The target is a RelE/ParE family toxin from a type II toxin-antitoxin system of Sedimentibacter sp.

Target sequence: MTMKISILRLAKDDLKEIHIHLSGFGEKPSEKFRESFKKFCTNVKDNPPMYGQYKYNPVYRKAVILYDYLIFYQVDEDNNTVKIYRVLHGKRNTENFI

Starting nanobody: QVQLVESGGGLVQAGGSLRLSCVVSGSTEGVLQMGWYRQAPGKQRELVAAILIDGTTKYVDSVKGRFTISKDNAKKTVYLQMNSLKPEDTADYFCNLFKVGRTITQVWGQGTQVTVSS

Here is the predicted structure of the unmutated complex.
């Protein structure tokens, strides 16, 4: 039985911003991103714990696609759902840990 | 800038109750989770309870059924209702906020001490 995907409001806003930004460079970059995100969704539907828990907050799992995009998600086993919380263009050294 | 201020700690007898409050000041844009951690002397800081942006709650097994996390968005306040307190719950309790925006950060309060006597 395949898991459902739930994209939360902040992640929907993230995807919209990524699409707008990439479309400024033509259709190919935004199409490549969309295909990679689709593949991510297929992968986590079939294998929800495929990506490791986030080291600094294990409530979430963190995936990286296209080297530079971070996806924060959580597996809700009780509701058979993978919840996507954020999709961000990653930066090196952007994590502040105090 | 986000600041967290805890209150409600104190000394209580085993079996008693306390309610912790954490008031958030500043922008909550990008916040995915708020919660409570605790640290007993000589131990590592541990997650006690979390409330995620979609309302999902999570608890460490040792407090399930006894502690309840909740939030009041209008007051920008997160609560931890602690019932049936045990001496092993004695610790410094810290409010925590997990934010994923332009940077990934955790924000901590200064803590409030809870002491449970037998």

The site spans several strands and nearby loops, where the target's Tyr54, Tyr60, Phe72 and Tyr85 lie alongside the basic Lys83 and Arg86. Both chains are numbered sequentially, without an antibody scheme. All structures and effects on binding here come from a prediction model, and none was measured at the bench. Each variant is built from and compared with the parent, the best design so far.

## Variant 1

Swapping the binder's Leu52 to Gln in CDR2 and Ile104 to Val in CDR3 is predicted to diminish binding sharply. Leu52 rests against target Val59 and Tyr85, and Ile104 against target Tyr54 and Phe72. The variant has no reliable pose, so the loss of nonpolar surface is only a plausible cause.

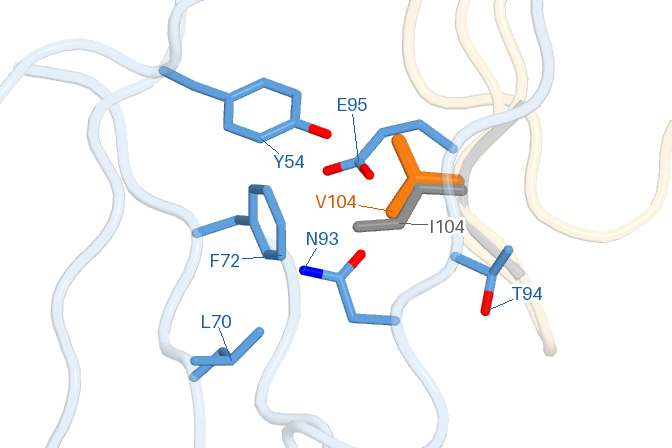
Ile104 to Val, with the old side chain gray, the new one orange and target residues including Tyr54 and Phe72 blue. Here and below, any dashes link polar atoms that lie close in one sampled model; the text counts only contacts that most of the models share.

## Variant 2

Val31 to Ile, Leu52 to Phe and Phe98 to Gly leave predicted binding about level. In CDR3, glycine gives up the ring that lay against target Tyr54, Asn57 and Tyr60, while the larger Phe52 adds contact with target Tyr60 and Gln74. The pose shifts, and gains may offset losses. The parent stays.

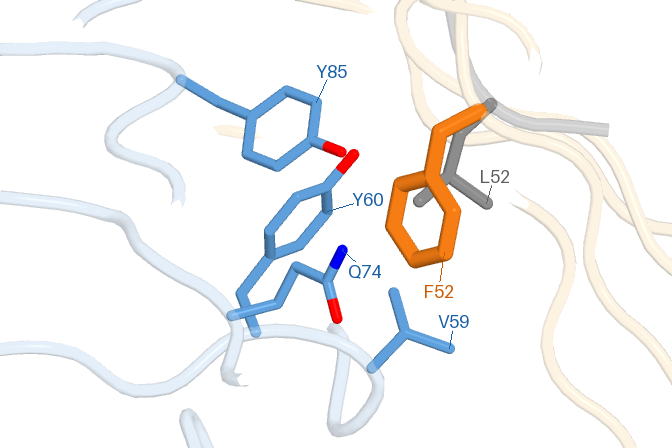
Leu52 to Phe among target Val59, Tyr60, Gln74 and Tyr85.

## Variant 3

The predicted effect of Thr28 to Ile in CDR1 is neutral. Neither side chain holds a steady contact with the target. New hydrogen bonds from the CDR3 backbone to target Asn93 bring no clear advantage, and the swap is dropped.

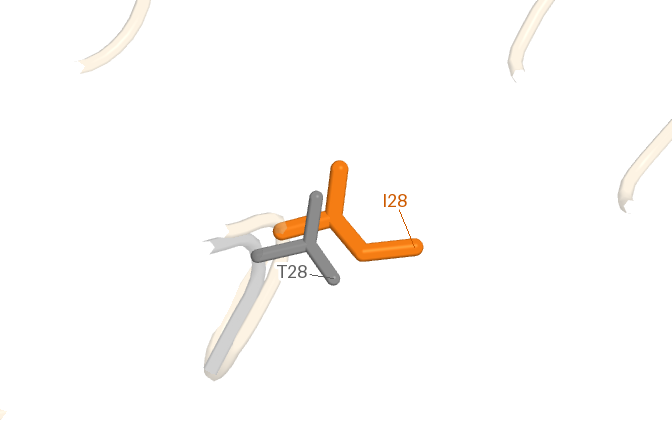
Thr28 to Ile, with no target residue near enough to draw.

## Variant 4

With Gly30 to Phe, Gly101 to Arg and Thr105 to Asn, the variant is inferior by the score. Phe30 reaches target Leu10, Asn105 hydrogen-bonds to target Asn96, and Arg101, like the glycine, only grazes target Arg86 and Leu88. These contacts do not explain the decline, though a positive charge near target Arg86 may be unfavorable.

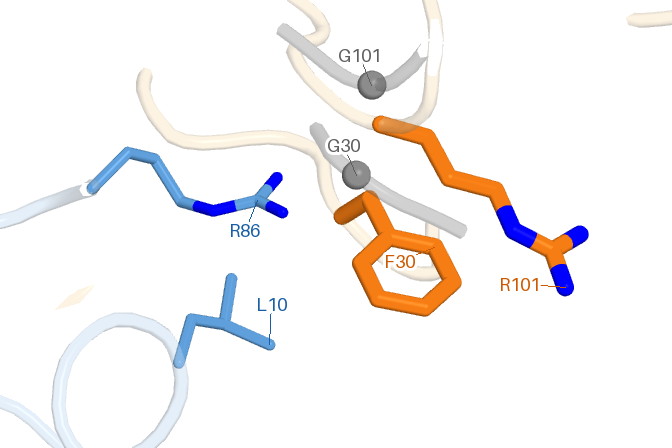
Gly101 to Arg and Gly30 to Phe, with target Leu10 and Arg86.

## Variant 5

Leu52 to Asp with Asp54 to Asn has a strongly negative predicted effect. In the parent's CDR2, Asp54 forms a salt bridge with target Lys83 and a hydrogen bond to target Tyr85. The variant cannot be placed with confidence. Removing that charge while putting another beside the nonpolar target Val59 could hurt on both counts.

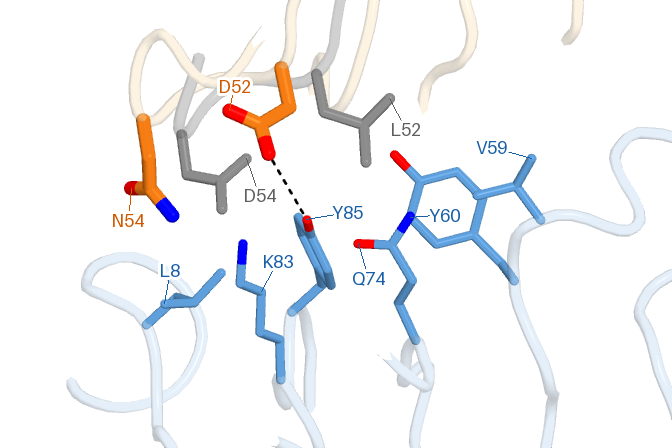
Asp54 to Asn and Leu52 to Asp near target Val59, Lys83 and Tyr85.

## Variant 6

Gln33 to Phe and Phe98 to Leu make a variant far inferior by the score. Gln33 in CDR1 hydrogen-bonds to target Asn57 and Tyr60, both of which the binder's Phe98 also touches. No dependable pose emerges. Phenylalanine cannot make those bonds and leucine lacks a ring, so either swap may contribute.

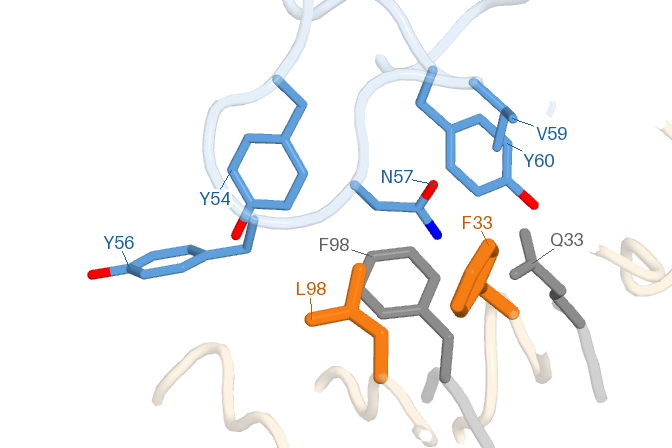
Phe98 to Leu and Gln33 to Phe beside target Tyr54, Asn57 and Tyr60.

## Variant 7

Together, Gly30 to Ser, Leu32 to Met and Leu52 to Asp are predicted to diminish binding. Ser30 and Met32 keep their predecessors' contacts. Asp52 trades packing against target Val59 for hydrogen bonds to target Tyr60, Gln74 and Tyr85, and the binder's Gln33 loses its bond to target Tyr60. The new bonds may not repay the cost of stripping water from a carboxylate.

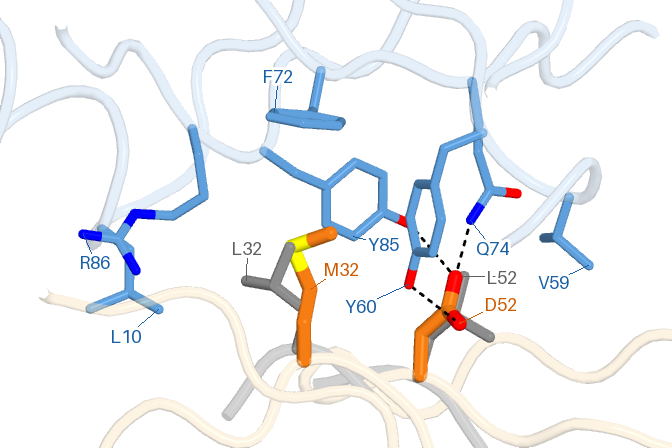
Leu32 to Met and Leu52 to Asp, with target Val59, Tyr60, Gln74 and Tyr85.

## Variant 8

Asp54 to Glu and Lys99 to Arg are predicted to boost binding. Glu54 retains the salt bridge to target Lys83 and the hydrogen bond to target Tyr85, while binder position 99 has no steady contact before or after. The longer acid may reach its partners more comfortably, but neither swap is tested alone. Both pass into the new parent.

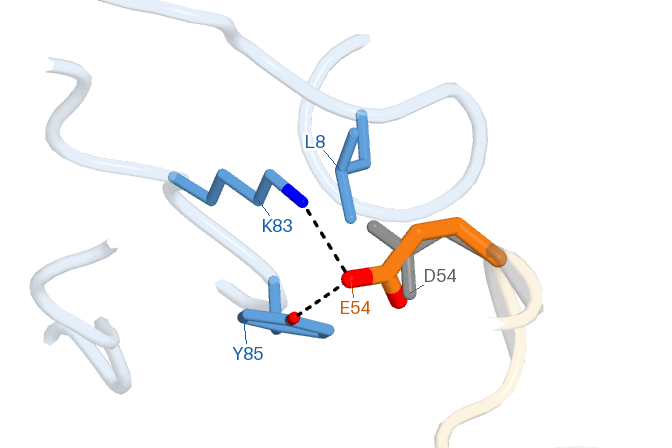
Asp54 to Glu beside target Leu8, Lys83 and Tyr85.

## Variant 9

Thr28 to Ile, Gly30 to Tyr and Gln33 to Thr roughly tie with the parent by the score. Ile28 stays out of contact, and Tyr30 gains packing against target Leu10. Thr33 keeps the hydrogen bond to target Tyr60 but loses target Asn57 and Val59. These changes may cancel, and the parent is retained.

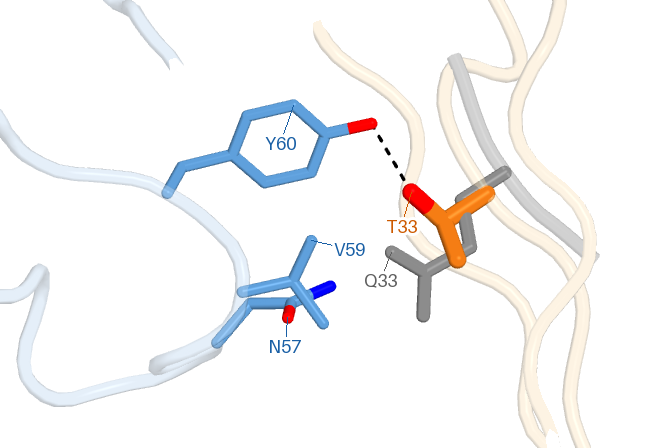
Gln33 to Thr near target Asn57, Val59 and Tyr60.

## Variant 10

For Gln33 to Phe, Phe98 to Asn and Thr105 to Tyr, the predicted effect is large and negative. Thr105 only brushed target Asn96, whereas the other two positions engaged target Asn57 and Tyr60. With no trustworthy pose, disruption of that patch is an inference, as in variant 6.

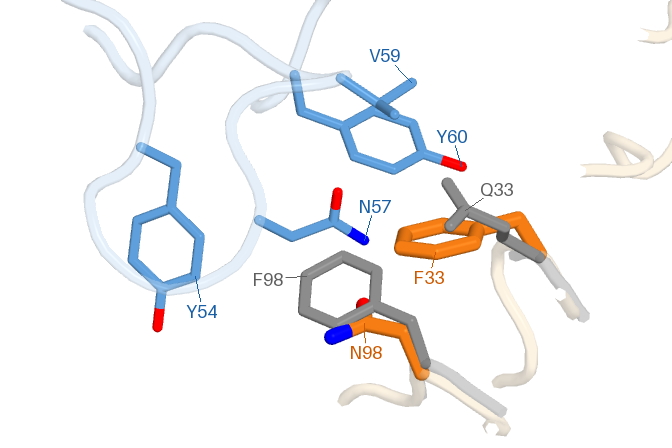
Gln33 to Phe and Phe98 to Asn laid onto the parent's pose, with target Tyr54, Asn57 and Tyr60.

## Variant 11

The combination of Gln33 to Thr, Met34 to Ile and Val100 to Ala is superior by the score. Thr33 still hydrogen-bonds to target Tyr60, and Ile34 has no steady contact. Ala100 gives up packing against target Phe72 and Arg86 but keeps its backbone bond to the latter. Smaller side chains may let neighbors settle closer: the binder's Leu47 now meets target Pro58, and its Ile104 meets target Leu88. All three swaps carry forward, with the credit unresolved.

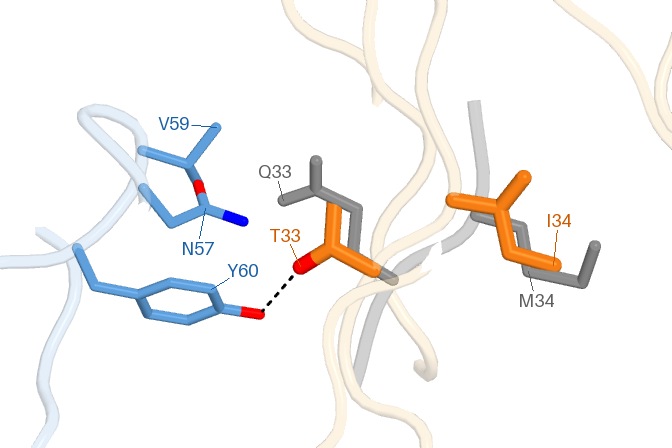
Gln33 to Thr and Met34 to Ile, with target Asn57, Val59 and Tyr60.

## Variant 12

Leu32 to Tyr alone is predicted to diminish binding severely. This CDR1 leucine sits against target Tyr60 and Arg86, with its backbone hydrogen-bonded to the former. The variant yields no credible pose, perhaps because a bulky, rigid ring does not fit there.

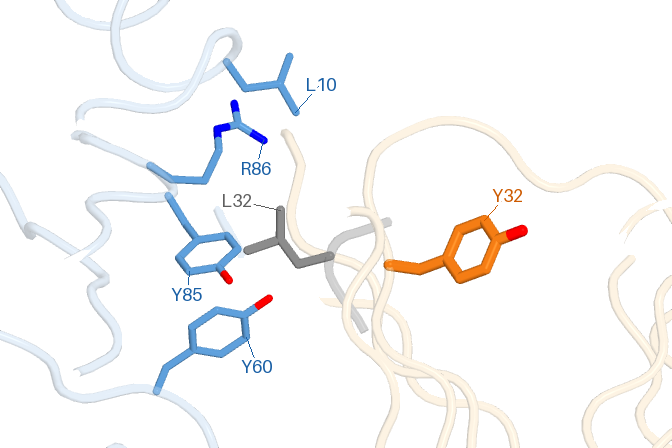
Leu32 to Tyr among target Leu10, Tyr60, Tyr85 and Arg86.

## Variant 13

Gly30 to Tyr alone has a positive predicted effect. Where glycine made no steady contact, the ring lies against target Leu10 and Arg86, probably extending the surface that CDR1 buries. The rings at this position in variants 4 and 9 packed only against target Leu10 and came with other swaps, so context appears to matter. Tyr30 joins the parent.

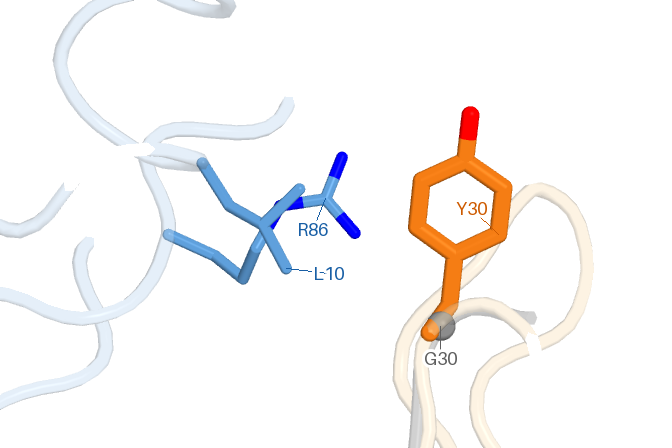
Gly30 to Tyr beside target Leu10 and Arg86.

## Variant 14

Leu32 to Met, Phe98 to Tyr and Arg102 to Lys leave the design far inferior by the score. Met32 keeps the leucine's contacts and adds target Tyr85, but Tyr98 loses target Tyr60 and Phe97. Lys102 lacks the backbone bond that Arg102 makes to target Thr94, in the C-terminal tail. A disturbed CDR3 is a likely cause, though no swap is isolated.

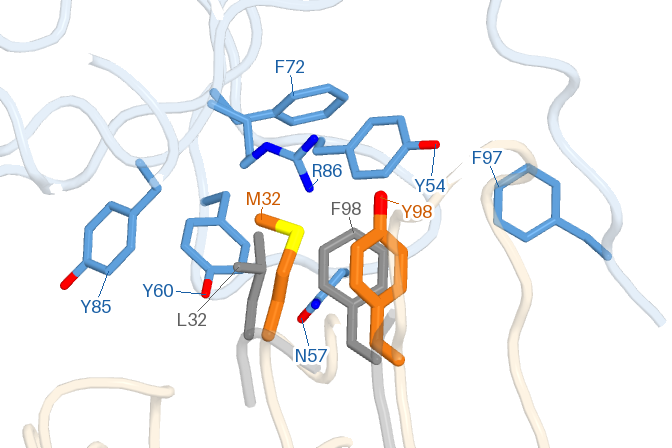
Phe98 to Tyr and Leu32 to Met, with target Tyr54, Tyr60, Tyr85 and Phe97.

## Variant 15

By itself, Phe98 to Leu is predicted to diminish binding greatly. Leucine still touches target Tyr54, Asn57 and Tyr60 but misses target Phe97. The binder's Thr105 also loses its bond to the backbone of target Asn96, and its Tyr30 leaves target Arg86. In this parent, the phenyl ring seems to help hold the target's tail against the interface.

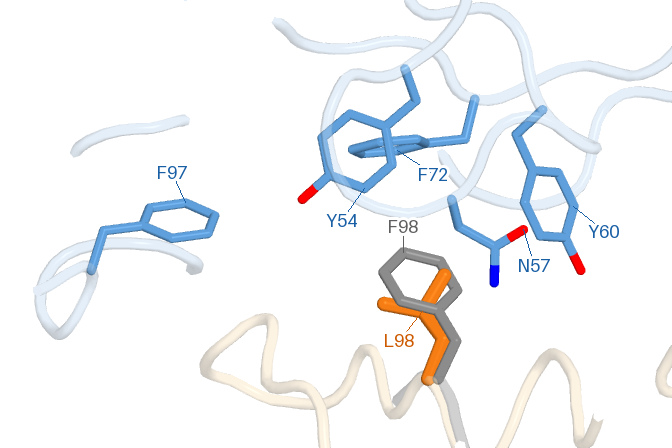
Phe98 to Leu among target Tyr54, Asn57, Tyr60 and Phe97.

## Variant 16

Swapping the binder's Leu32 to Phe, Asn96 to Tyr and Gly101 to Lys has a strongly negative predicted effect. Positions 32 and 96 keep their contacts, but Lys101 loses the glycine's backbone bond to target Asn93. The binder's Tyr30 comes away from target Leu10 and Arg86, and its Phe98 from target Tyr60. Added bulk may displace these neighbors, and CDR3 may need glycine's flexibility.

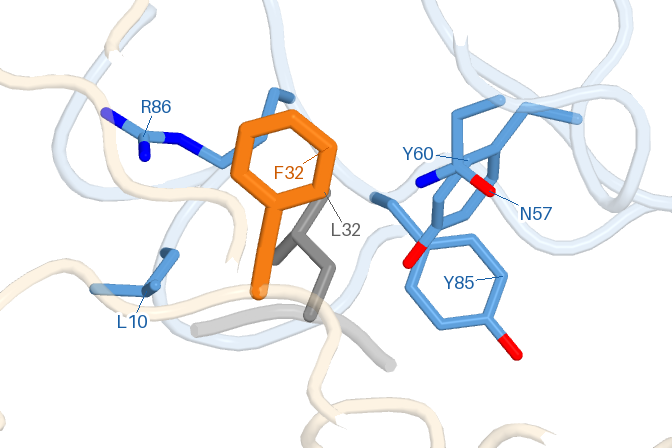
Leu32 to Phe near target Leu10, Tyr60 and Arg86.

## Variant 17

Leu32 to Ile with Ile104 to Met is far inferior by the score. Ile32 no longer reaches target Arg86. Met104 preserves the backbone bonds to target Thr94 and Asn96 but exchanges contact with target Asn93 and Phe97 for target Tyr54. Both swaps remain hydrophobic, which suggests that shape matters at one or both positions.

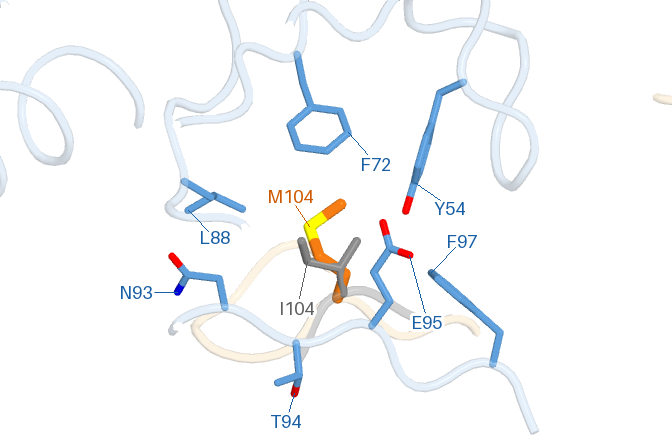
Ile104 to Met, with target Tyr54, Phe72, Leu88, Asn93 and Phe97.

## What the predictions favor

The best design is variant 13, far superior to the start by the score and with a confidently predicted interface. It carries Gly30 to Tyr, Gln33 to Thr, Met34 to Ile, Asp54 to Glu, Lys99 to Arg and Val100 to Ala.

Final sequence: QVQLVESGGGLVQAGGSLRLSCVVSGSTEYVLTIGWYRQAPGKQRELVAAILIEGTTKYVDSVKGRFTISKDNAKKTVYLQMNSLKPEDTADYFCNLFRAGRTITQVWGQGTQVTVSS

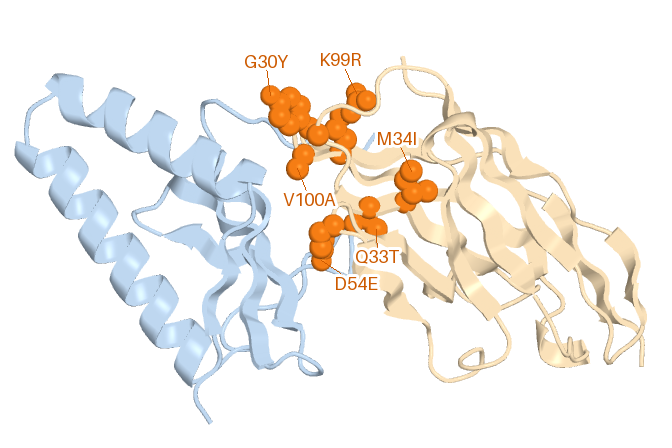
The final complex, with the target pale blue, the binder pale orange and side chains that differ from the start as orange spheres.

The predictions favor a closely fitted nonpolar center around target Tyr60. Single swaps give the firmest evidence: the binder does better with leucine than tyrosine at 32, phenylalanine than leucine at 98, and tyrosine than glycine at 30. Combined swaps suggest a small hydrogen-bonding residue at 33, a hydrophobic one at 52 against target Val59 and Tyr85, and an acid at 54 facing target Lys83. In CDR3, the favored arrangement has Ala100 bonded through its backbone to target Arg86, Gly101 and Arg102 bonded through theirs to the target's tail, and Ile104 nestled among target Phe72, Leu88 and Phe97.

The predictions disfavor polar or charged residues at binder position 52, phenylalanine at 33 and long basic residues at 101, although each appears only alongside other swaps. Every variant replacing Leu32 or Ile104 fares worse, and loss of Phe98 is tolerated only once, in a shifted pose that includes Phe52. Even conservative swaps at these positions are a risk to predicted binding.